# Recognition of the FMN reductase RutF by a nanobody

The target is RutF, a bacterial FMN reductase that uses NADH to reduce flavin mononucleotide. The site considered here is a patch of loops and adjoining strand and helix residues, where small side chains lie among charged ones.

Target sequence, which may be one domain of the protein: MEDFKLALQRLAKAVAVITTADKHGRYAMSATAVSELSMDPPSMLICVNKSASLYPVLESGAPFIINILHHQQADISIACSGKIKGEARFEVGNWIETASGVHRLNGAQASIICQNVKTIEFGTHAIFIGEVNEVFTDSTPDPLVYVDRRYGKVEGTKPA

Starting binder, a nanobody (VHH) of 116 residues: QVQLQESGGGLVQAGGSLRLSCAASGNTRSIYRMGWYRQAPGKEREFVAGIEYRRTDYADSVKGRFTISRDNAKNTVYLQMNSLKPEDTAVYYCAATRLGTGVTYWGQGTQVTVSS

Backbone model:
Amino acid sequence: MEDFKLALQRLAKAVAVITTADKHGRYAMSATAVSELSMDPPSMLICVNKSASLYPVLESGAPFIINILHHQQADISIACSGKIKGEARFEVGNWIETASGVHRLNGAQASIICQNVKTIEFGTHAIFIGEVNEVFTDSTPDPLVYVDRRYGKVEGTKPA
Amino acid sequence: QVQLQESGGGLVQAGGSLRLSCAASGNTRSIYRMGWYRQAPGKEREFVAGIEYRRTDYADSVKGRFTISRDNAKNTVYLQMNSLKPEDTAVYYCAATRLGTGVTYWGQGTQVTVSS
């Protein structure tokens, strides 16, 4: 277990906030377990702990948004990571309602609006697969990174 | 604005089947729940079946006989009604509910008549 946790601390990750909504309100959760899946159809996956407050909402099939954070938005990640609960999470940042009724983060590096199409459970978590409906993208890449239990930014990039 | 158009009603013998359709148009992106209600003469409108994303629910009186389904590509919800009884005779209404506001939109209704 300790060796596995140490290895995970070497994995540099983009930081996202997952948003969704139901008839009771809106929900936000910080996440690094986010990936592209397929390009045909355009799709994403997210891994969510069954104990998370938005888990039942996602399990019902609600749409969700993956808000990839700007490096200056670490405070939003912190607000959505456990200490603050419920609607108060939305008091940090500027949130814009989309046509689906789910809110996206203004100023995010990208917001990816997903239709919730499949759930795969494993252990304490489930994978939710989202087919991409709509995308908002910032003009300048400057994402928030999480590595070694710290927030950071990307420096010194070069063409691939 | 959401517009709901029901179709598929009619006269059927007891034990028969009908399939109702409800096509939704307009600003449908935040519609999270669609369903069917019915109103028999002299009775209050009652819930029949609902679909909320991937979850379905039914009134006890129709469980096992009726099936609700949804075609997202056509923005259409269906009610498959099997083993129909004279007690199922009613005007059937499609309903759609918007997330957040909770506003419910109603169709004009379609008559289902089950003869004994």

Three stretches of RutF form most of the site: Ala21 to Arg26, Glu59 to Pro63, and Glu97 to His103. Its Glu87 and Thr119 complete the surface. Both chains are numbered sequentially, without an antibody numbering scheme.

All structures and effects described here come from computation, and none from experiment. Each variant is made from the current lead, the best design up to that point, and is compared with it. The starting design, which cannot be placed reliably on RutF, is the initial lead.

## The binder's CDR1 and position 52 of CDR2

Arg29Gln/Glu52Leu is predicted to bind worse than the starting design. It removes a positive charge from CDR1 and exchanges a CDR2 carboxylate for a hydrocarbon side chain. Neither design has a dependable orientation on the target, so contacts cannot explain the difference. The starting design is retained.

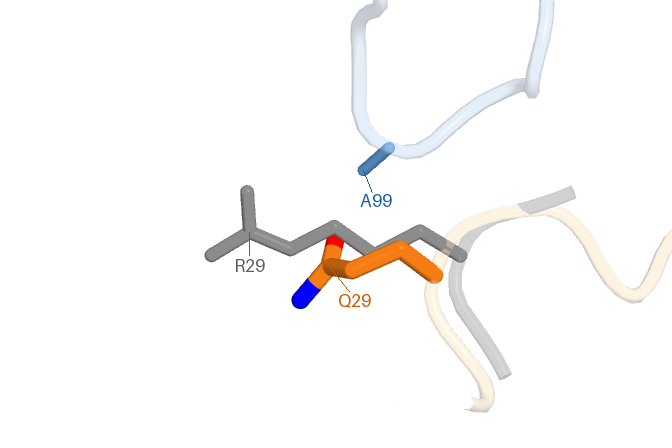
Arg29Gln is shown near target Ala99, with the old binder laid onto the new pose and, as in all close-ups, the old side chain gray, the new one orange and target residues blue. The close-ups each come from a single predicted structure, whose polar contacts are dashed; the text counts only contacts that most of the models share.

Ser30Arg/Glu52Asp also gives a predicted loss. A small hydroxyl side chain in CDR1 becomes long and cationic, while the acid in CDR2 is shortened by a methylene group. The binding geometry remains uncertain, leaving the loss without a structural explanation, and neither change is kept.

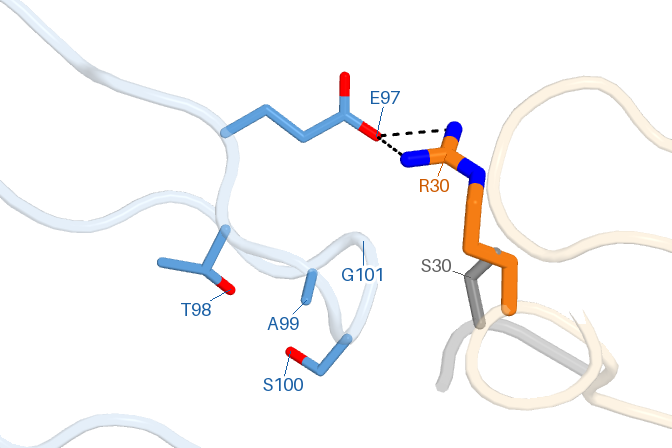
Ser30Arg is shown beside the target stretch from Glu97 to Gly101.

## CDR2 and CDR3 at positions 54 and 100

Arg54Lys/Gly100Phe is predicted to stabilize the complex and becomes the current lead. Where no contacts could be assigned before, the nanobody now takes up a defined position. In CDR2, Lys54 lies against target Ser60 and Gly61, forms a backbone-to-backbone hydrogen bond with Ser60, and also hydrogen bonds to target Thr119. In CDR3, Phe100 rests on target Ala21, Gly25, Arg26 and Gly101.

Glycines leave the target's backbone accessible to a flat ring, which may be why phenylalanine suits this spot. Replacing the binder's own glycine could also make CDR3 less flexible. Since the changes arrive together, neither can be given sole credit.

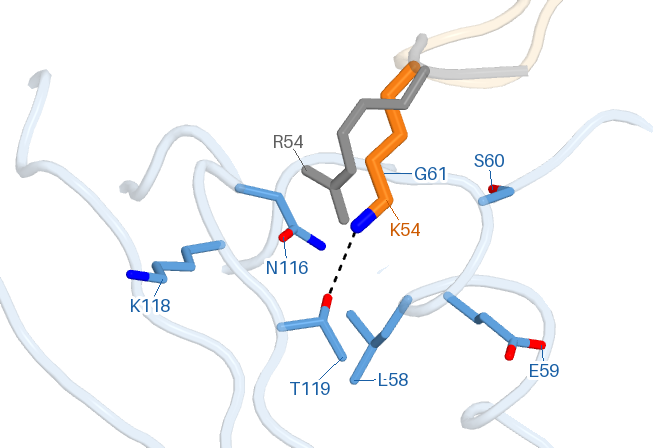
Arg54Lys is shown with target residues including Glu59, Ser60, Gly61 and Thr119.

## The CDR1 face and its CDR3 neighbours

Ile31Trp/Arg33Phe underperforms the current lead by a wide margin in silico. Neither of the original CDR1 residues touches RutF consistently, yet with aromatic rings in their place the binder loses its defined position. Lost side-chain contacts therefore do not account for the result, although the added bulk might distort the loop. The variant is discarded.

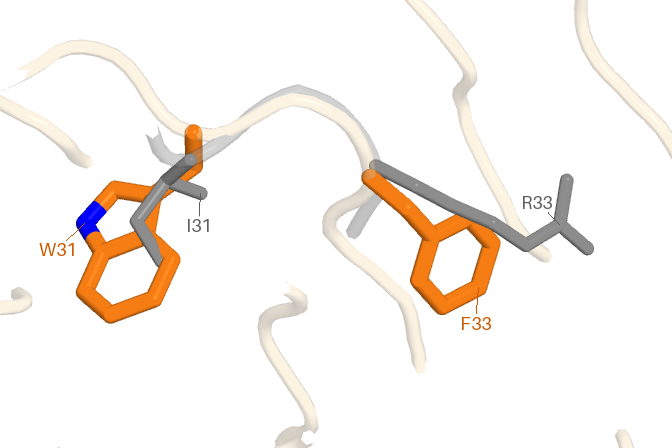
Ile31Trp/Arg33Phe is shown with no target residue close enough to be drawn.

Arg29Leu/Phe100Ile brings a large predicted loss. In the lead, binder Arg29 hydrogen bonds to the backbone of target Glu97, and binder Phe100 covers the patch around target Gly25. Leucine has no side-chain donor, and branched isoleucine lacks the broad face of a ring. Either difference could contribute to the variant's uncertain placement, and the lead stands.

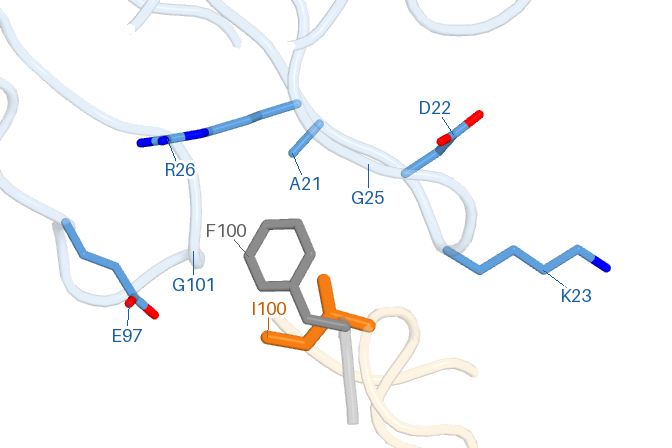
Phe100Ile is laid onto the earlier design's pose, among target residues including Ala21, Gly25, Arg26 and Gly101.

Tyr32Trp/Leu99Tyr is predicted to destabilize the complex severely and is set aside. Before the change, binder Tyr32 leans on target Lys23, while binder Leu99 fits against target Asp22 and Gly101. Afterwards no reliable arrangement emerges. Both replacements are larger than the originals, so crowding at one or both positions is a plausible cause.

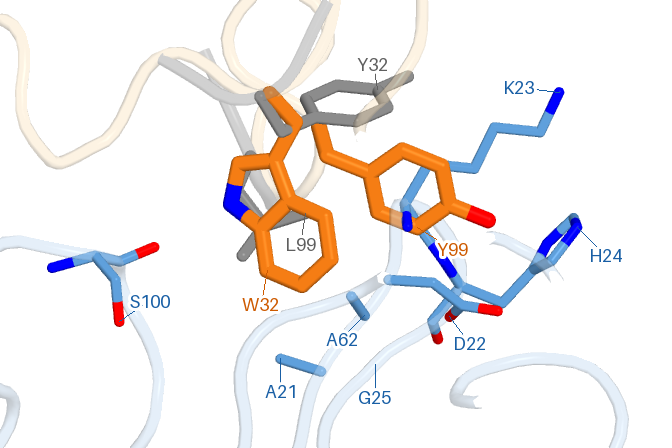
Tyr32Trp/Leu99Tyr is laid onto the earlier design's pose, near target Ala21 to Gly25, Ala62 and Ser100.

Arg29Phe/Arg33Phe is predicted to bind better, and both changes pass into the current lead. Phe33 settles against target Asp22 and Lys23, whereas Arg33 had no persistent partner. Position 29 goes the other way: the hydrogen bond to the backbone of target Glu97 disappears, and Phe29 finds no lasting contact.

The rest of the interface shifts too. Binder Ser30 loses its hydrogen bonds to target Glu97 and Ala99, and binder Tyr32 leaves target Lys23. In exchange, binder Tyr53 meets target Ser60, binder Arg98 forms a salt bridge with target Glu97, and the backbone of binder Phe100 hydrogen bonds to that of target Asp22. The gain may reflect this overall reseating. Arg33Phe also appeared in the unfavorable pairing with Ile31Trp, so its value seems to depend on the accompanying change.

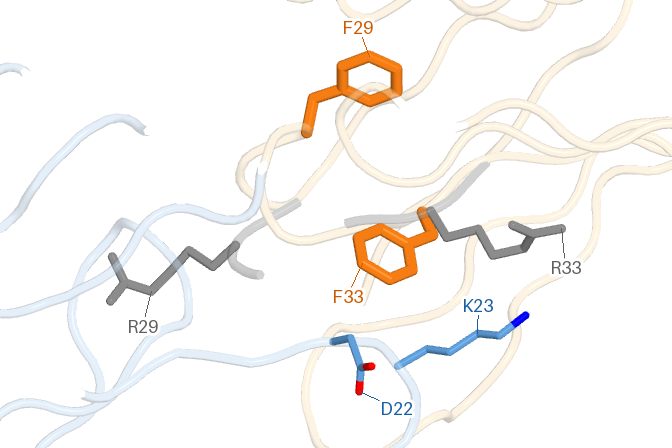
Arg29Phe/Arg33Phe is shown with target Asp22 and Lys23, the old binder laid onto the new pose.

## Around target Asp22 and Lys23

Phe33Tyr/Phe100Leu is predicted to bind much worse and is not carried forward. In the lead, Phe33 adjoins target Asp22 and Lys23, and the Phe100 ring now lies over target Gly25, Arg26 and His103. Both changes look conservative, but the variant has no well-defined binding mode. The added hydroxyl may be hard to accommodate, or leucine may cover the target less well than a ring.

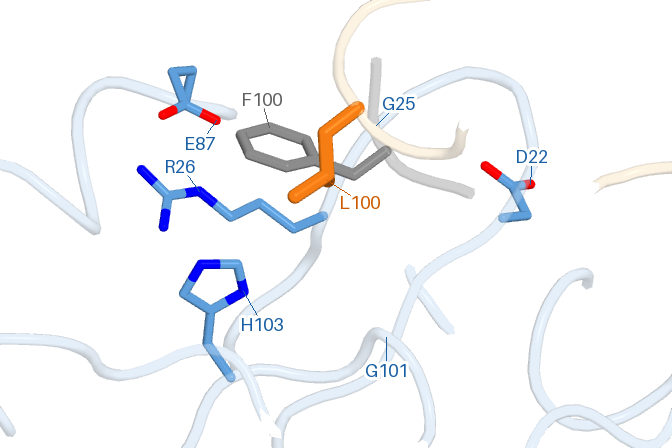
Phe100Leu is shown with target Asp22, Gly25, Arg26, Glu87, Gly101 and His103.

With Phe100Ser/Thr101Val, the predicted loss is again large, and the lead is unchanged. Binder Thr101 only grazes target Lys23, whereas Phe100 is closely engaged, so removing the ring is the likelier reason that the binder no longer seats reliably. Serine could in principle keep the backbone hydrogen bond to target Asp22, but it offers little nonpolar surface to support it.

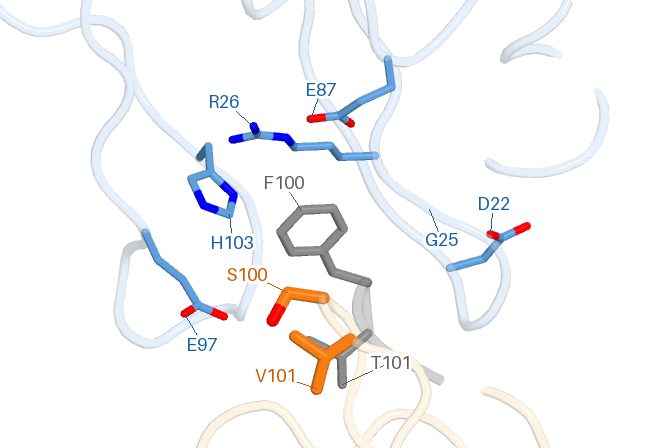
Phe100Ser/Thr101Val is laid onto the earlier design's pose, beside target residues including Asp22, Gly25, Arg26 and His103.

Phe33Arg/Lys54Tyr strongly underperforms in silico and is dropped. It takes the ring away from target Asp22 and Lys23, and puts a bulky one where the binder meets target Ser60 and Gly61. The resulting geometry is unresolved. An earlier lead was well positioned with Arg33, which casts some suspicion on Tyr54, though that lead also differed at position 29.

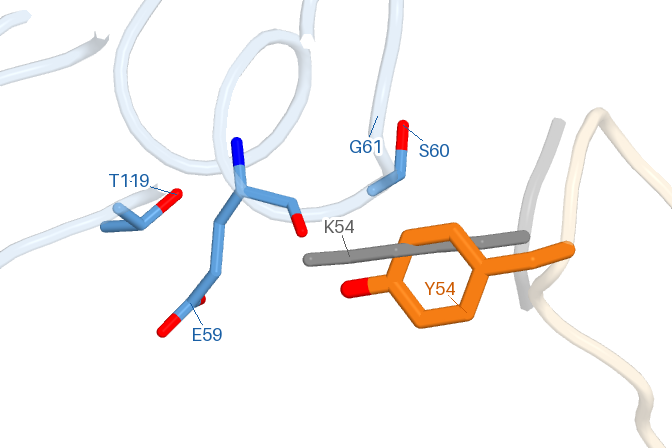
Lys54Tyr is laid onto the earlier design's pose, next to target Glu59, Ser60, Gly61 and Thr119.

Phe33Asn/Lys54Asn is predicted to destabilize the complex greatly, leaving the lead in place. Both binder positions now carry short amides, and no contacts can be assigned with confidence. Asparagine probably replaces neither the ring's nonpolar face nor lysine's reach. The hydrogen bond from Lys54 to target Ser60 uses only backbone atoms, but a side chain can still influence how that backbone is presented.

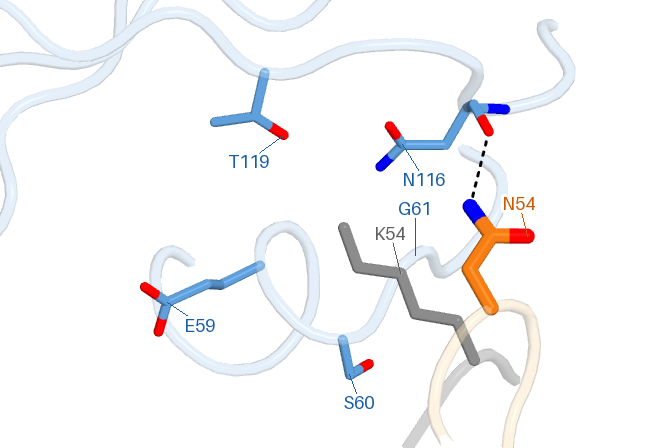
Lys54Asn is shown with target Glu59, Ser60, Gly61, Asn116 and Thr119.

## Target Glu97 to Gly101 and the Ser60 region

Phe33Trp/Arg98His produces a large predicted loss and is rejected. In the lead, binder Arg98 pairs with the carboxylate of target Glu97. Histidine is shorter and mostly uncharged at neutral pH, making it an unlikely substitute in that salt bridge. Tryptophan may also be too large for the place of Phe33 beside target Asp22 and Lys23. The variant's orientation is too uncertain to separate these explanations.

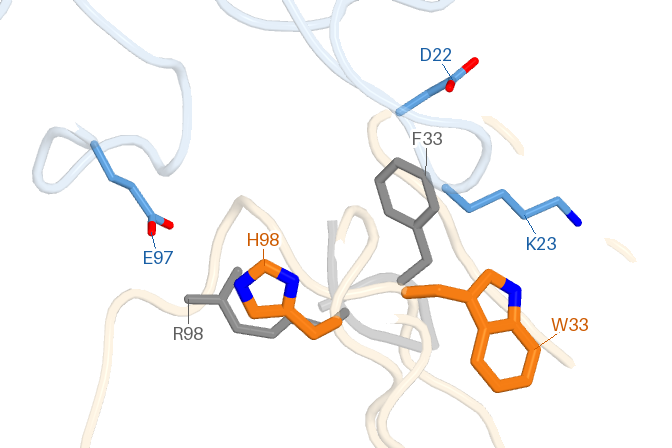
Phe33Trp/Arg98His is shown with target Asp22, Lys23 and Glu97.

Ile31Arg/Arg55Ile outperforms the current lead in silico and replaces it. In CDR1, Ile31 only brushed target Ala99, Ser100 and Gly101. Arg31 extends along target Glu97, Ala99 and Gly101 and hydrogen bonds to the backbone of Thr98. A long, flexible side chain tipped with donors appears well suited to this stretch of small residues beside an acid. In CDR2, Ile55 keeps the contact that Arg55 made with target Ser60.

Elsewhere, binder Thr28 comes to rest on target Ala99, binder Ser30 hydrogen bonds to the backbone of that alanine, and binder Phe100 reaches target Glu87. Binder Tyr53 gives up its contact with target Ser60. The pattern points toward Arg31, although a contribution from Ile55 cannot be excluded.

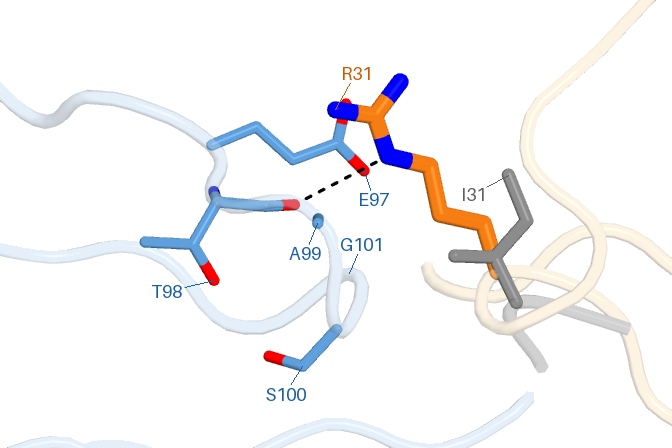
Ile31Arg is shown alongside target Glu97, Thr98, Ala99, Ser100 and Gly101.

## Binder positions 53, 99 and 100

Tyr53Trp/Phe100Gly is predicted to bind far worse, so the lead is kept. Binder Tyr53 hydrogen bonds to the backbone of target Ala21 and nestles against target Gly61, Ala62 and Pro63. Tryptophan alters both the size of the ring and the location of its donor. Glycine at position 100 removes the side chain that covers target Gly25, Arg26, Glu87 and His103. Either change could explain why a defined complex is no longer found.

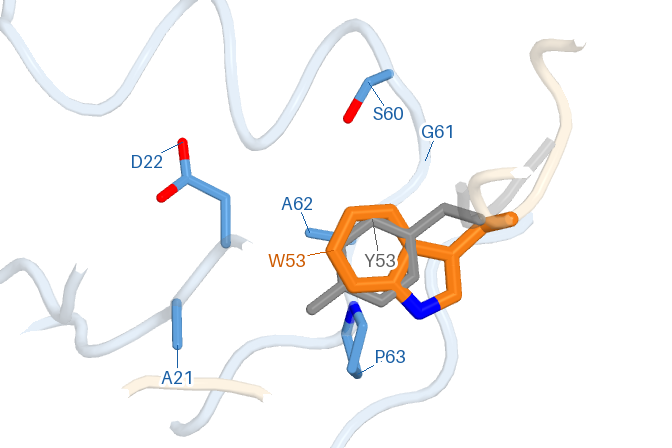
Tyr53Trp is shown with target Ala21, Asp22 and Ser60 to Pro63.

For Leu99His/Phe100Glu, the result is a steep predicted loss, and neither change is adopted. Polar groups replace the leucine that meets target Asp22 and Gly101 and the neighbouring ring, and the binder's placement becomes unreliable. Burying these groups would be costly, and the new carboxylate might also be repelled by target Asp22 and Glu87, despite the nearby Arg26.

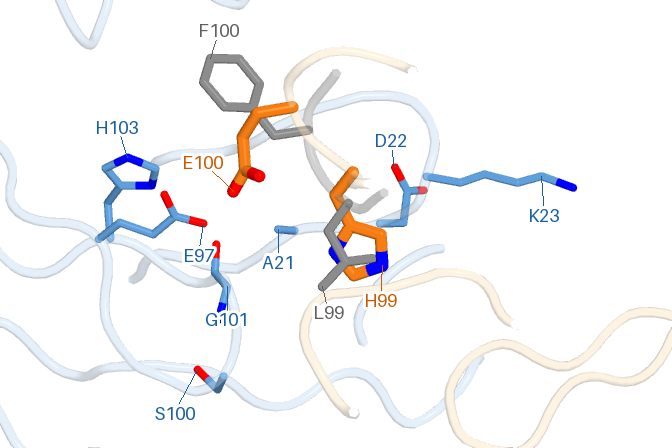
Leu99His/Phe100Glu is shown among target residues including Asp22, Lys23, Glu97, Gly101 and His103.

## The assembled interface

The best design overall is Arg29Phe/Ile31Arg/Arg33Phe/Arg54Lys/Arg55Ile/Gly100Phe. It is predicted to bind far better than the starting nanobody, and its interface is modelled with moderate confidence.

Final sequence: QVQLQESGGGLVQAGGSLRLSCAASGNTFSRYFMGWYRQAPGKEREFVAGIEYKITDYADSVKGRFTISRDNAKNTVYLQMNSLKPEDTAVYYCAATRLFTGVTYWGQGTQVTVSS

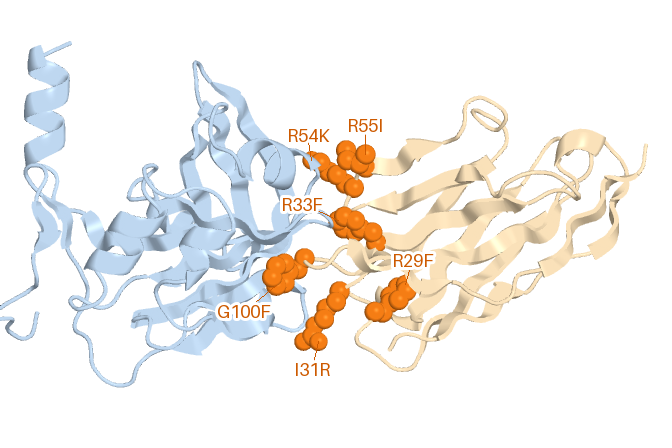
The whole final complex is shown with the target pale blue, the binder pale orange and the side chains that differ from the start as orange spheres.

The predictions favor a binder that engages RutF with all its CDRs. In CDR3, this means phenylalanine at position 100 over target Gly25 and Arg26, nonpolar Leu99 beside it, and cationic Arg98 opposite target Glu97. In CDR1, they favor a plain phenyl ring at position 33 against target Asp22 and Lys23, and a long donor such as Arg31 along the loop around target Ala99, supported by Thr28 and Ser30. In CDR2, Tyr53, Lys54 and Ile55 cover target Ser60 to Pro63, while Glu52 forms a salt bridge with target Lys23, which binder Thr97 also touches.

The clearest thing to avoid is replacing binder Phe100: variants that do so with isoleucine, leucine, serine, glycine or glutamate all show large predicted losses. Also disfavored are variants that exchange Phe33, even for another aromatic residue, put tyrosine or asparagine at 54 or histidine at 98 or 99, or add ring bulk at 31, 32, 53 or 99. Every change was tested with a partner, so these preferences are inferences, firmest where several variants agree.